# A minibinder meets a DUF2170 domain

A tyrosine, with its broad ring and hydrogen-bonding hydroxyl, sat on a strand at the binding site of this target, a DUF2170 domain-containing protein from Gammaproteobacteria. A script mutated a 63-residue minibinder against it, always starting from the running best. All structures and binding changes described here were computed, and none was measured.

Target sequence: MSALQNLMDQVINLKDDNRNGLDFEYQLIKGDVDVAEVVIKEREELPIFLTIADEQILCICYLWGEDEIRQSTRLEMMQAMLEINIPMPLSSFAKIGDKYVVFGAMSLNSSAIDVALELSMLSENALDAIEAMSQYLL

Starting binder: GPSLRERVQAAVDEFERTGESRGQFFLENLPLAAEAFAVIKDPEEQAEVAALFKRAGIEVERR

Computed backbone of the complex, before any changes:
């Protein structure tokens, strides 16, 4: 059983108080790097992709693509994202190819409880981003 | 619009055309891979999509 599977099994089996009242499930996607697709009950439309990289645990929630935004206000949206990166707790906006994301990065020494907190905050920040950025979307 | 299989085909064709790194392709297409497994239930279509991703170095597996 891989380190990723061990970690995710610990996360989904945490007691309710230690997983911030959320229910997590996961499925594996294998590739050059293995990834857990993490799904939060009641938030199934916003999966989080978690991986253990060489120097960090990385969690990514994909928000929208370039084809889903108003190009006339693209720079305004990007500036807002950069400014929000400071007050937004435990997550940051970024870009992967033509996709906008919110992500979090953690120490390789993070506990299952630390990971559950990161996932819960990332999910909340993603929901907030969709509401906050709606004026920039098609 | 295009079906999930057609979207996967297009993504893999673009990867092969541009020669981008497998790591970049993988990160760009994680949501597409996840969606394809969640939506496609026909075993033959699942196998076709899995074979397409495998051409780009992604072996998709459910636990």
């Amino acid at each position: 059983m891989s380190a990723l599977q061990n970690l995710m099994d610990q996360v989904i089996n945490l007691k309710d108080d230690n997983r911030n009242g959320l229910d997590f499930e996961y499925q594996l996607i294998k590739g050059d790097v293995d990834v857990a697709e993490v799904v939060i009950k009641e938030r199934e439309e916003l999966p989080i992709f978690l991986t253990i990289a060489d120097e960090q645990i990385l969690c990514i929630c994909y928000l929208w693509g370039e084809d889903e935004i108003r190009q006339s206000t693209r720079l305004e949206m990007m500036q807002a994202m950069l400014e929000i990166n400071i007050p937004m707790p435990l997550s940051s906006f970024a870009k992967i190819g033509d996709k906008y994301v919110v992500f979090g990065a953690m120490s390789l020494n993070s506990s299952a409880i630390d990971v559950a907190l990161e996932l819960s905050m990332l999910s909340e920040n993603a929901l907030d981003a969709i509401e906050a950025m709606s004026q920039y979307l098609l | 619009g295009p079906s999930l299989r057609e979207r996967v085909q297009a993504a893999v064709d673009e990867f092969e055309r541009t020669g981008e790194s497998r790591g970049q392709f993988f990160l760009e297409n994680l949501p597409l891979a996840a969606e394809a497994f969640a939506v496609i239930k026909d075993p033959e279509e699942q196998a076709e999509v899995a074979a397409l991703f495998k051409r780009a170095g992604i072996e998709v597996e459910r636990r």

The binder's second helix lay across that tyrosine, Tyr62, and the target's Ile29, Val35 and Phe49. Its C-terminal loop ran alongside target residues Tyr26 to Lys30.

## Trial 1

Changing binder proline 31 to phenylalanine lowered predicted affinity. This helix 2 proline had rested against target Tyr62, and the variant could not be placed reliably. The larger ring may have lacked room.

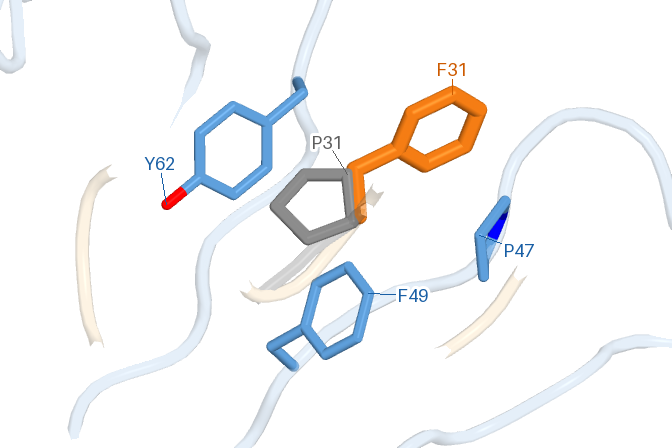
Proline 31 to phenylalanine, with the old side chain gray, the new one orange, and target Pro47, Phe49 and Tyr62 blue. Throughout, dashed lines are the polar contacts of just the one model drawn; only those that persist from model to model count as bonds in the text.

## Trial 2

Glycine 57 to tyrosine, with isoleucine 58 to alanine, was strongly disfavored by the calculation. Both binder loop residues had only grazed the target between Ile29 and Asp32. Such light contacts did not explain why no clear binding mode remained.

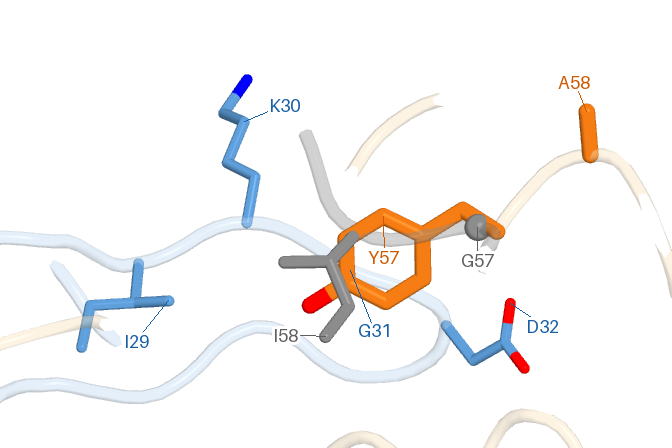
Glycine 57 to tyrosine and isoleucine 58 to alanine, overlaid on the earlier pose beside target Ile29 to Asp32.

## Trial 3

Predicted affinity fell with alanine 34 to leucine. The binder's methyl group had fitted against target Glu37 and Phe49. Leucine gave no dependable complex, suggesting that space there was tight.

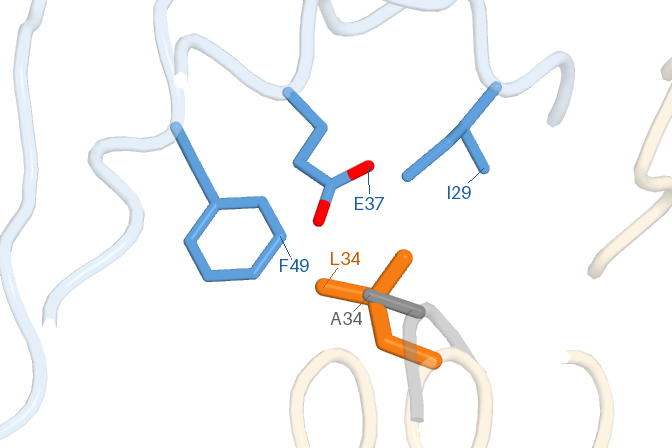
Alanine 34 to leucine near target Ile29, Glu37 and Phe49.

## Trial 4

Together, leucine 27 to glutamate, glutamate 28 to aspartate and alanine 34 to arginine made predicted affinity much lower. The binder's Leu27 backbone had hydrogen-bonded to target Tyr62, while its Glu28 lay against target Ile96 and Gly97. The new arrangement was uncertain, and no mutation could be singled out.

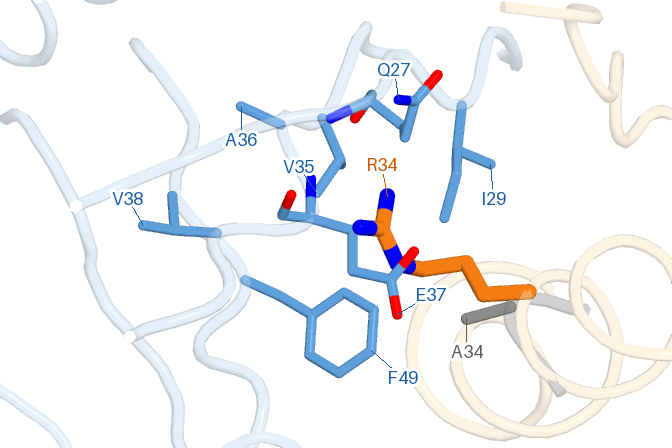
Alanine 34 to arginine, overlaid on the earlier pose near target Ile29, Glu37 and Phe49.

## Trial 5

Glutamate 28 to asparagine, proline 31 to aspartate and alanine 34 to isoleucine were heavily disfavored as a set. No convincing complex emerged. Charge beside target Tyr62 or bulk beside Phe49 could have contributed.

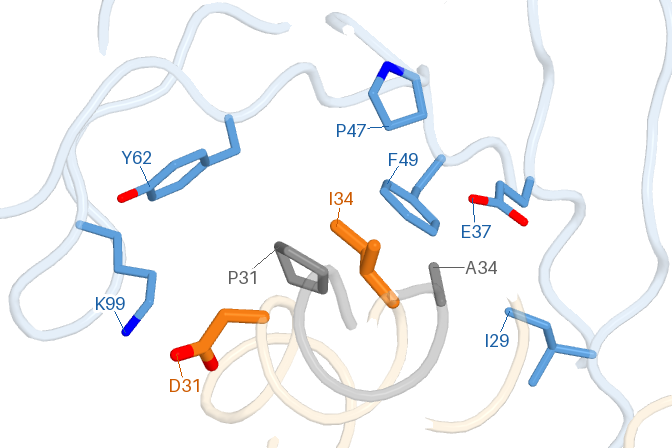
Alanine 34 to isoleucine and proline 31 to aspartate near target Glu37, Phe49 and Tyr62.

## Trial 6

Glutamate 59 to glutamine left predicted affinity about the same and was not kept. This binder loop residue went from a backbone hydrogen bond with target Lys30 to brushing Lys30 and Gly31, and binder Phe26 lost its packing against Gly31. The negative charge appeared dispensable.

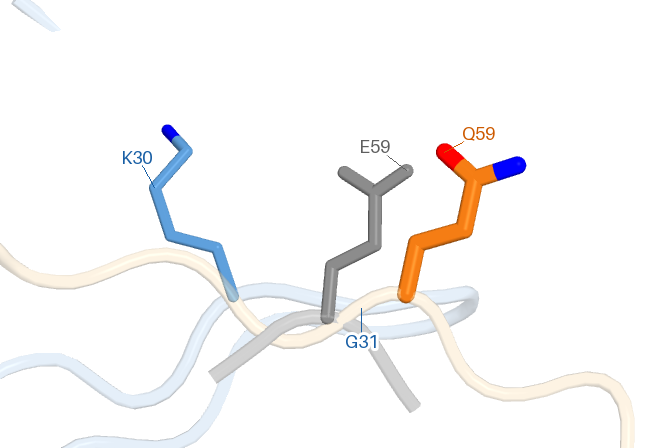
Glutamate 59 to glutamine beside target Lys30 and Gly31.

## Trial 7

With isoleucine 58 to glutamate and glutamate 61 to tyrosine, predicted affinity dropped sharply. The pair removed the binder carboxylate that had formed a salt bridge with target Lys30 and added one near nonpolar target Ile29. Without a trustworthy model of the complex, the cause stayed open.

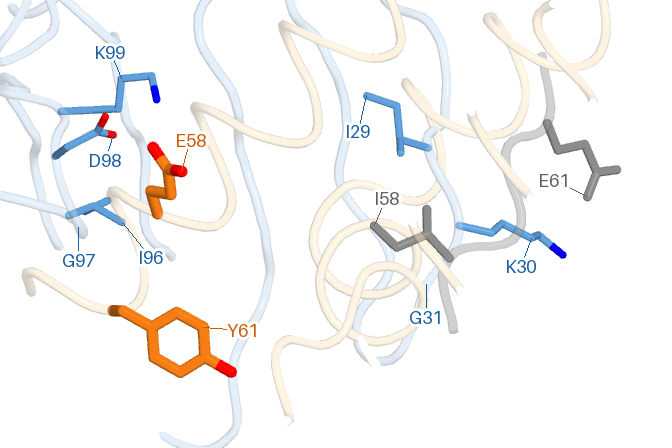
Glutamate 61 to tyrosine and isoleucine 58 to glutamate, overlaid on the earlier pose with target Ile29 to Gly31 and Ile96 to Lys99.

## Trial 8

Phenylalanine 26 to leucine was favored by the calculation and became the running best. The ring, on binder helix 2, had pressed against target Ile29, Gly31, Val33 and Val35, whereas leucine only skimmed the two valines. However, binder Gly57 gained a backbone hydrogen bond with target Asp32. The smaller side chain may have let the loop settle, a reason to look beyond the mutated residue.

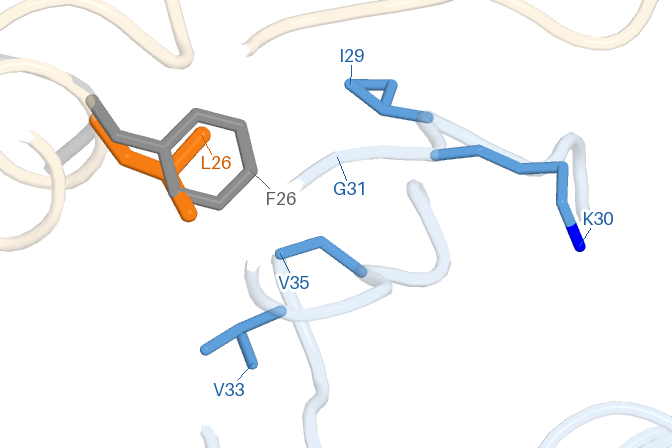
Phenylalanine 26 to leucine near target Ile29, Gly31, Val33 and Val35.

## Trial 9

Combining leucine 30 to methionine, proline 31 to isoleucine and glycine 57 to tyrosine gave far lower predicted affinity. Binder Leu30 had nestled among target Val35, Phe49 and Tyr62, and Gly57 had supplied the new backbone bond. Either region might have suffered, but the variant's placement was too doubtful to tell.

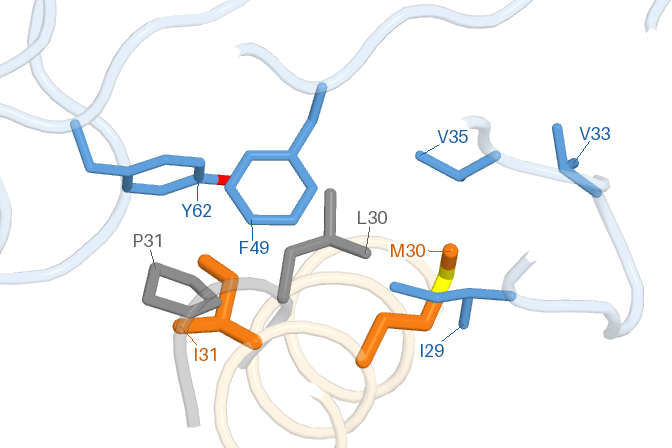
Leucine 30 to methionine and proline 31 to isoleucine, overlaid on the earlier pose near target Val35, Phe49 and Tyr62.

## Trial 10

Isoleucine 58 to valine made no appreciable difference to predicted affinity, so the running best stood. Both side chains lightly touched target Ile29 to Gly31. Binder Glu59 and Arg63 lost packing against target Lys30 and Tyr26, respectively, at little apparent cost.

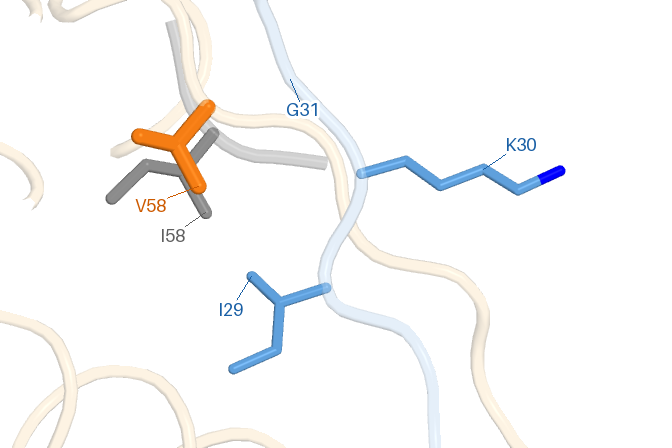
Isoleucine 58 to valine beside target Ile29, Lys30 and Gly31.

## Trial 11

Leucine 27 to tyrosine, proline 31 to valine and valine 60 to tryptophan were strongly disfavored. The first two binder positions had contacted target Tyr62, and the third had grazed Leu28 and Lys30. Added bulk was a plausible cause, though no reliable structure confirmed it.

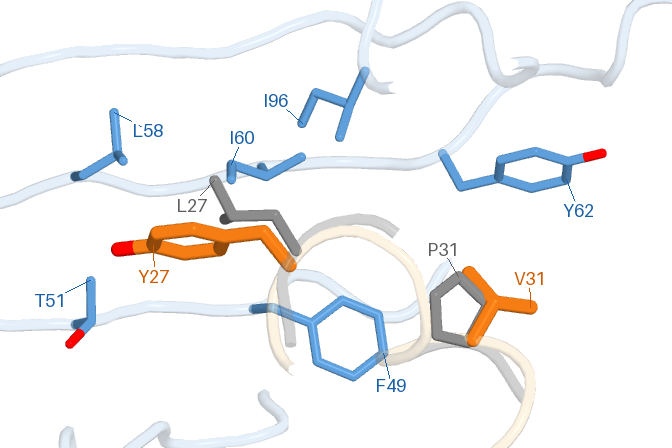
Leucine 27 to tyrosine and proline 31 to valine near target Phe49, Ile60, Tyr62 and Ile96.

## Trial 12

Glycine 23 to alanine, alanine 34 to serine and phenylalanine 37 to glutamine made predicted affinity much higher, and all three helix 2 mutations entered the running best. Binder Ser34 stayed against target Phe49 and now hydrogen-bonded to target Glu37. Binder Gln37 formed a hydrogen bond to the backbone of target Leu28, whereas phenylalanine had made no lasting contact.

Binder position 23 still had no steady partner, although alanine generally stabilizes helices better than glycine. The combined benefits apparently outweighed the packing that binder Arg22 and Arg63 lost against target Asp32 and Tyr26.

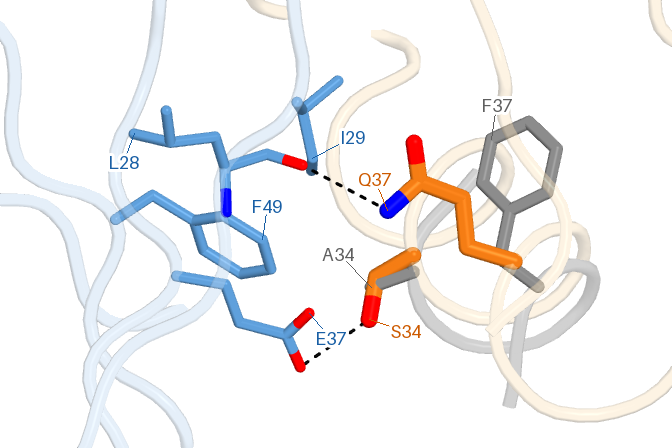
Alanine 34 to serine and phenylalanine 37 to glutamine near target Leu28, Ile29, Glu37 and Phe49.

## Trial 13

Leucine 27 to proline, paired with isoleucine 58 to valine, greatly lowered predicted affinity and left the binding mode unresolved. Since the valine had been neutral earlier, suspicion fell on proline, which could have distorted the binder helix where its backbone bonded to target Tyr62.

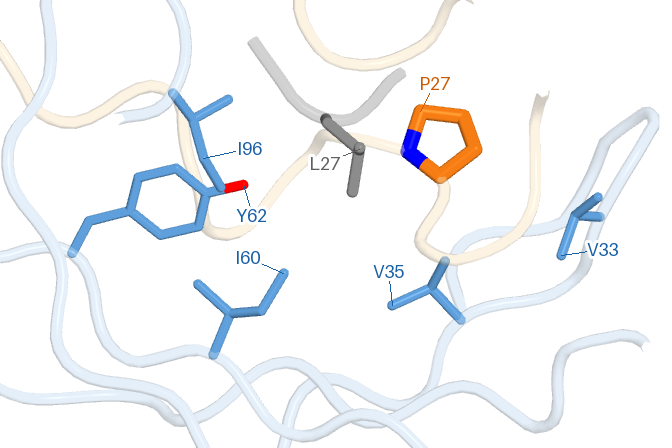
Leucine 27 to proline, overlaid on the earlier pose near target Val35, Ile60 and Tyr62.

## Trial 14

Reverting glutamine 37 to phenylalanine was disfavored. The binder traded its hydrogen bond to the target's Leu28 backbone for packing against Ile29. This isolated a contribution from glutamine and suggested that the strand was better served by a polar partner than by a ring.

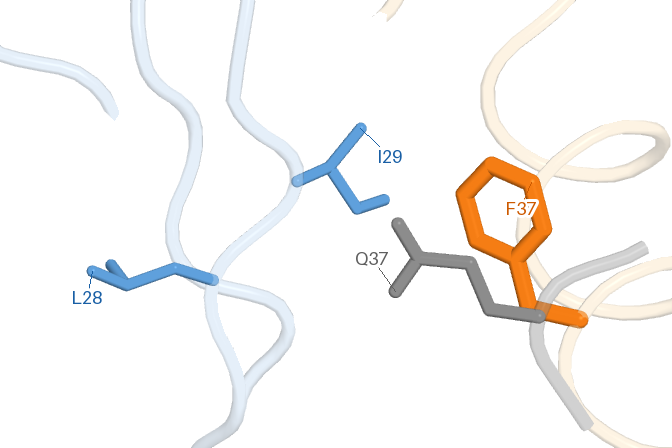
Glutamine 37 to phenylalanine beside target Leu28 and Ile29.

## Trial 15

After proline 31 to aspartate, serine 34 to arginine and arginine 55 to lysine, predicted affinity was far lower. Binder position 55, on helix 3, had lacked steady contacts, so the mutations facing target Tyr62, Glu37 and Phe49 seemed likelier causes. The complex could not be modelled with confidence.

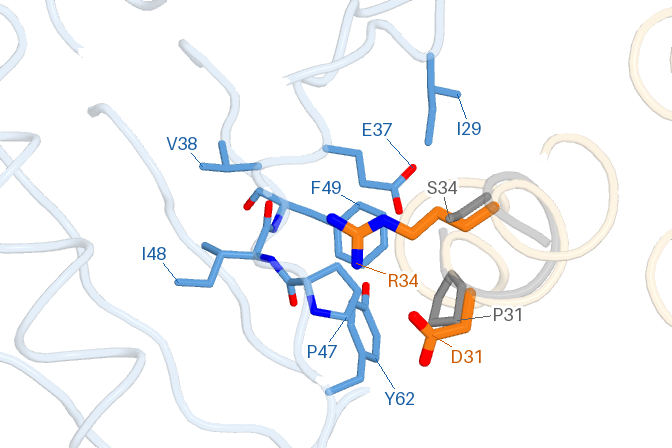
Serine 34 to arginine and proline 31 to aspartate, overlaid on the earlier pose near target Glu37, Phe49 and Tyr62.

## Trial 16

Leucine 26 to phenylalanine, glutamate 28 to asparagine and serine 34 to arginine were heavily disfavored, with no settled binding mode. The set undid a favored mutation near target Val35, altered a residue touching target Gly97 and Lys99, and removed the serine hydroxyl. Arginine could in principle pair with target Glu37, but may have been too large.

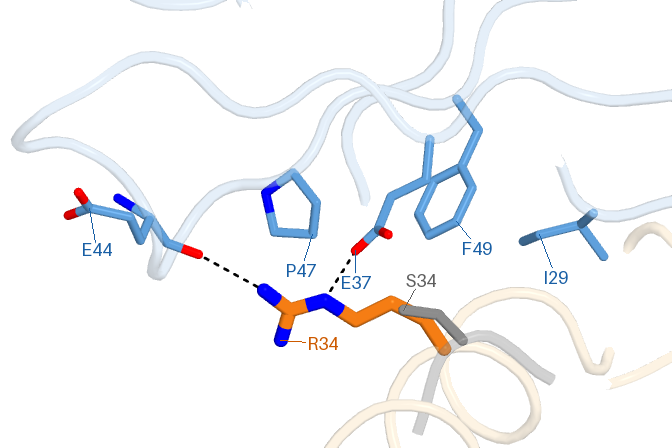
Serine 34 to arginine near target Glu37, Glu44 and Phe49.

## Trial 17

Glutamate 20 to glutamine and glutamate 61 to threonine raised predicted affinity, and both were kept. Binder Glu20 had lacked a steady partner, Glu61 by then only brushed target Lys30, and neither new loop residue made a lasting contact. Contacts therefore did not explain the gain, though shedding negative charge may have suited this acidic target.

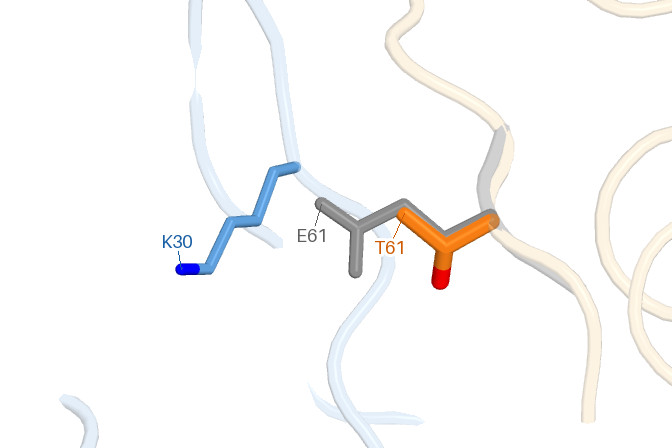
Glutamate 61 to threonine near target Lys30.

## The resulting design

Trial 17 gave the overall best, with much higher predicted affinity than the start and a confidently modelled interface. It carried Gln20, Ala23, Leu26, Ser34, Gln37 and Thr61.

Final binder: GPSLRERVQAAVDEFERTGQSRAQFLLENLPLASEAQAVIKDPEEQAEVAALFKRAGIEVTRR

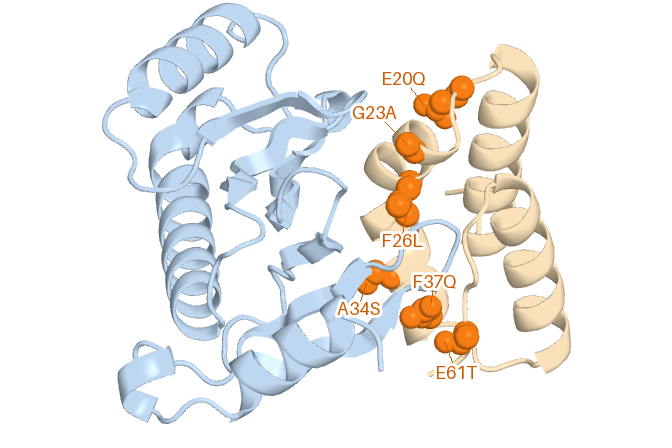
The final complex, with the target pale blue, the binder pale orange and the mutated side chains as orange spheres.

## What this target wanted

The predictions favored a compact nonpolar centre on binder helix 2: Leu30 against target Val35, Phe49 and Tyr62, Pro31 and the Leu27 backbone against Tyr62, and leucine over phenylalanine at position 26. Farther along, they favored glutamine at binder position 37, reaching the target's Leu28 backbone, and a small residue at 34. Serine there bonded to target Glu37, although it was never tested alone.

At the edge, binder Arg22 formed a salt bridge with target Asp32, and binder Gly57 and Glu59 made backbone bonds to target Asp32 and Lys30. Isoleucine and valine served about equally at binder position 58.

The clearest thing to avoid, by these calculations, was added bulk at binder positions 31 and 34. Proline at 27, tyrosine at 57, and alanine or glutamate at 58 also looked risky, but appeared only in combinations.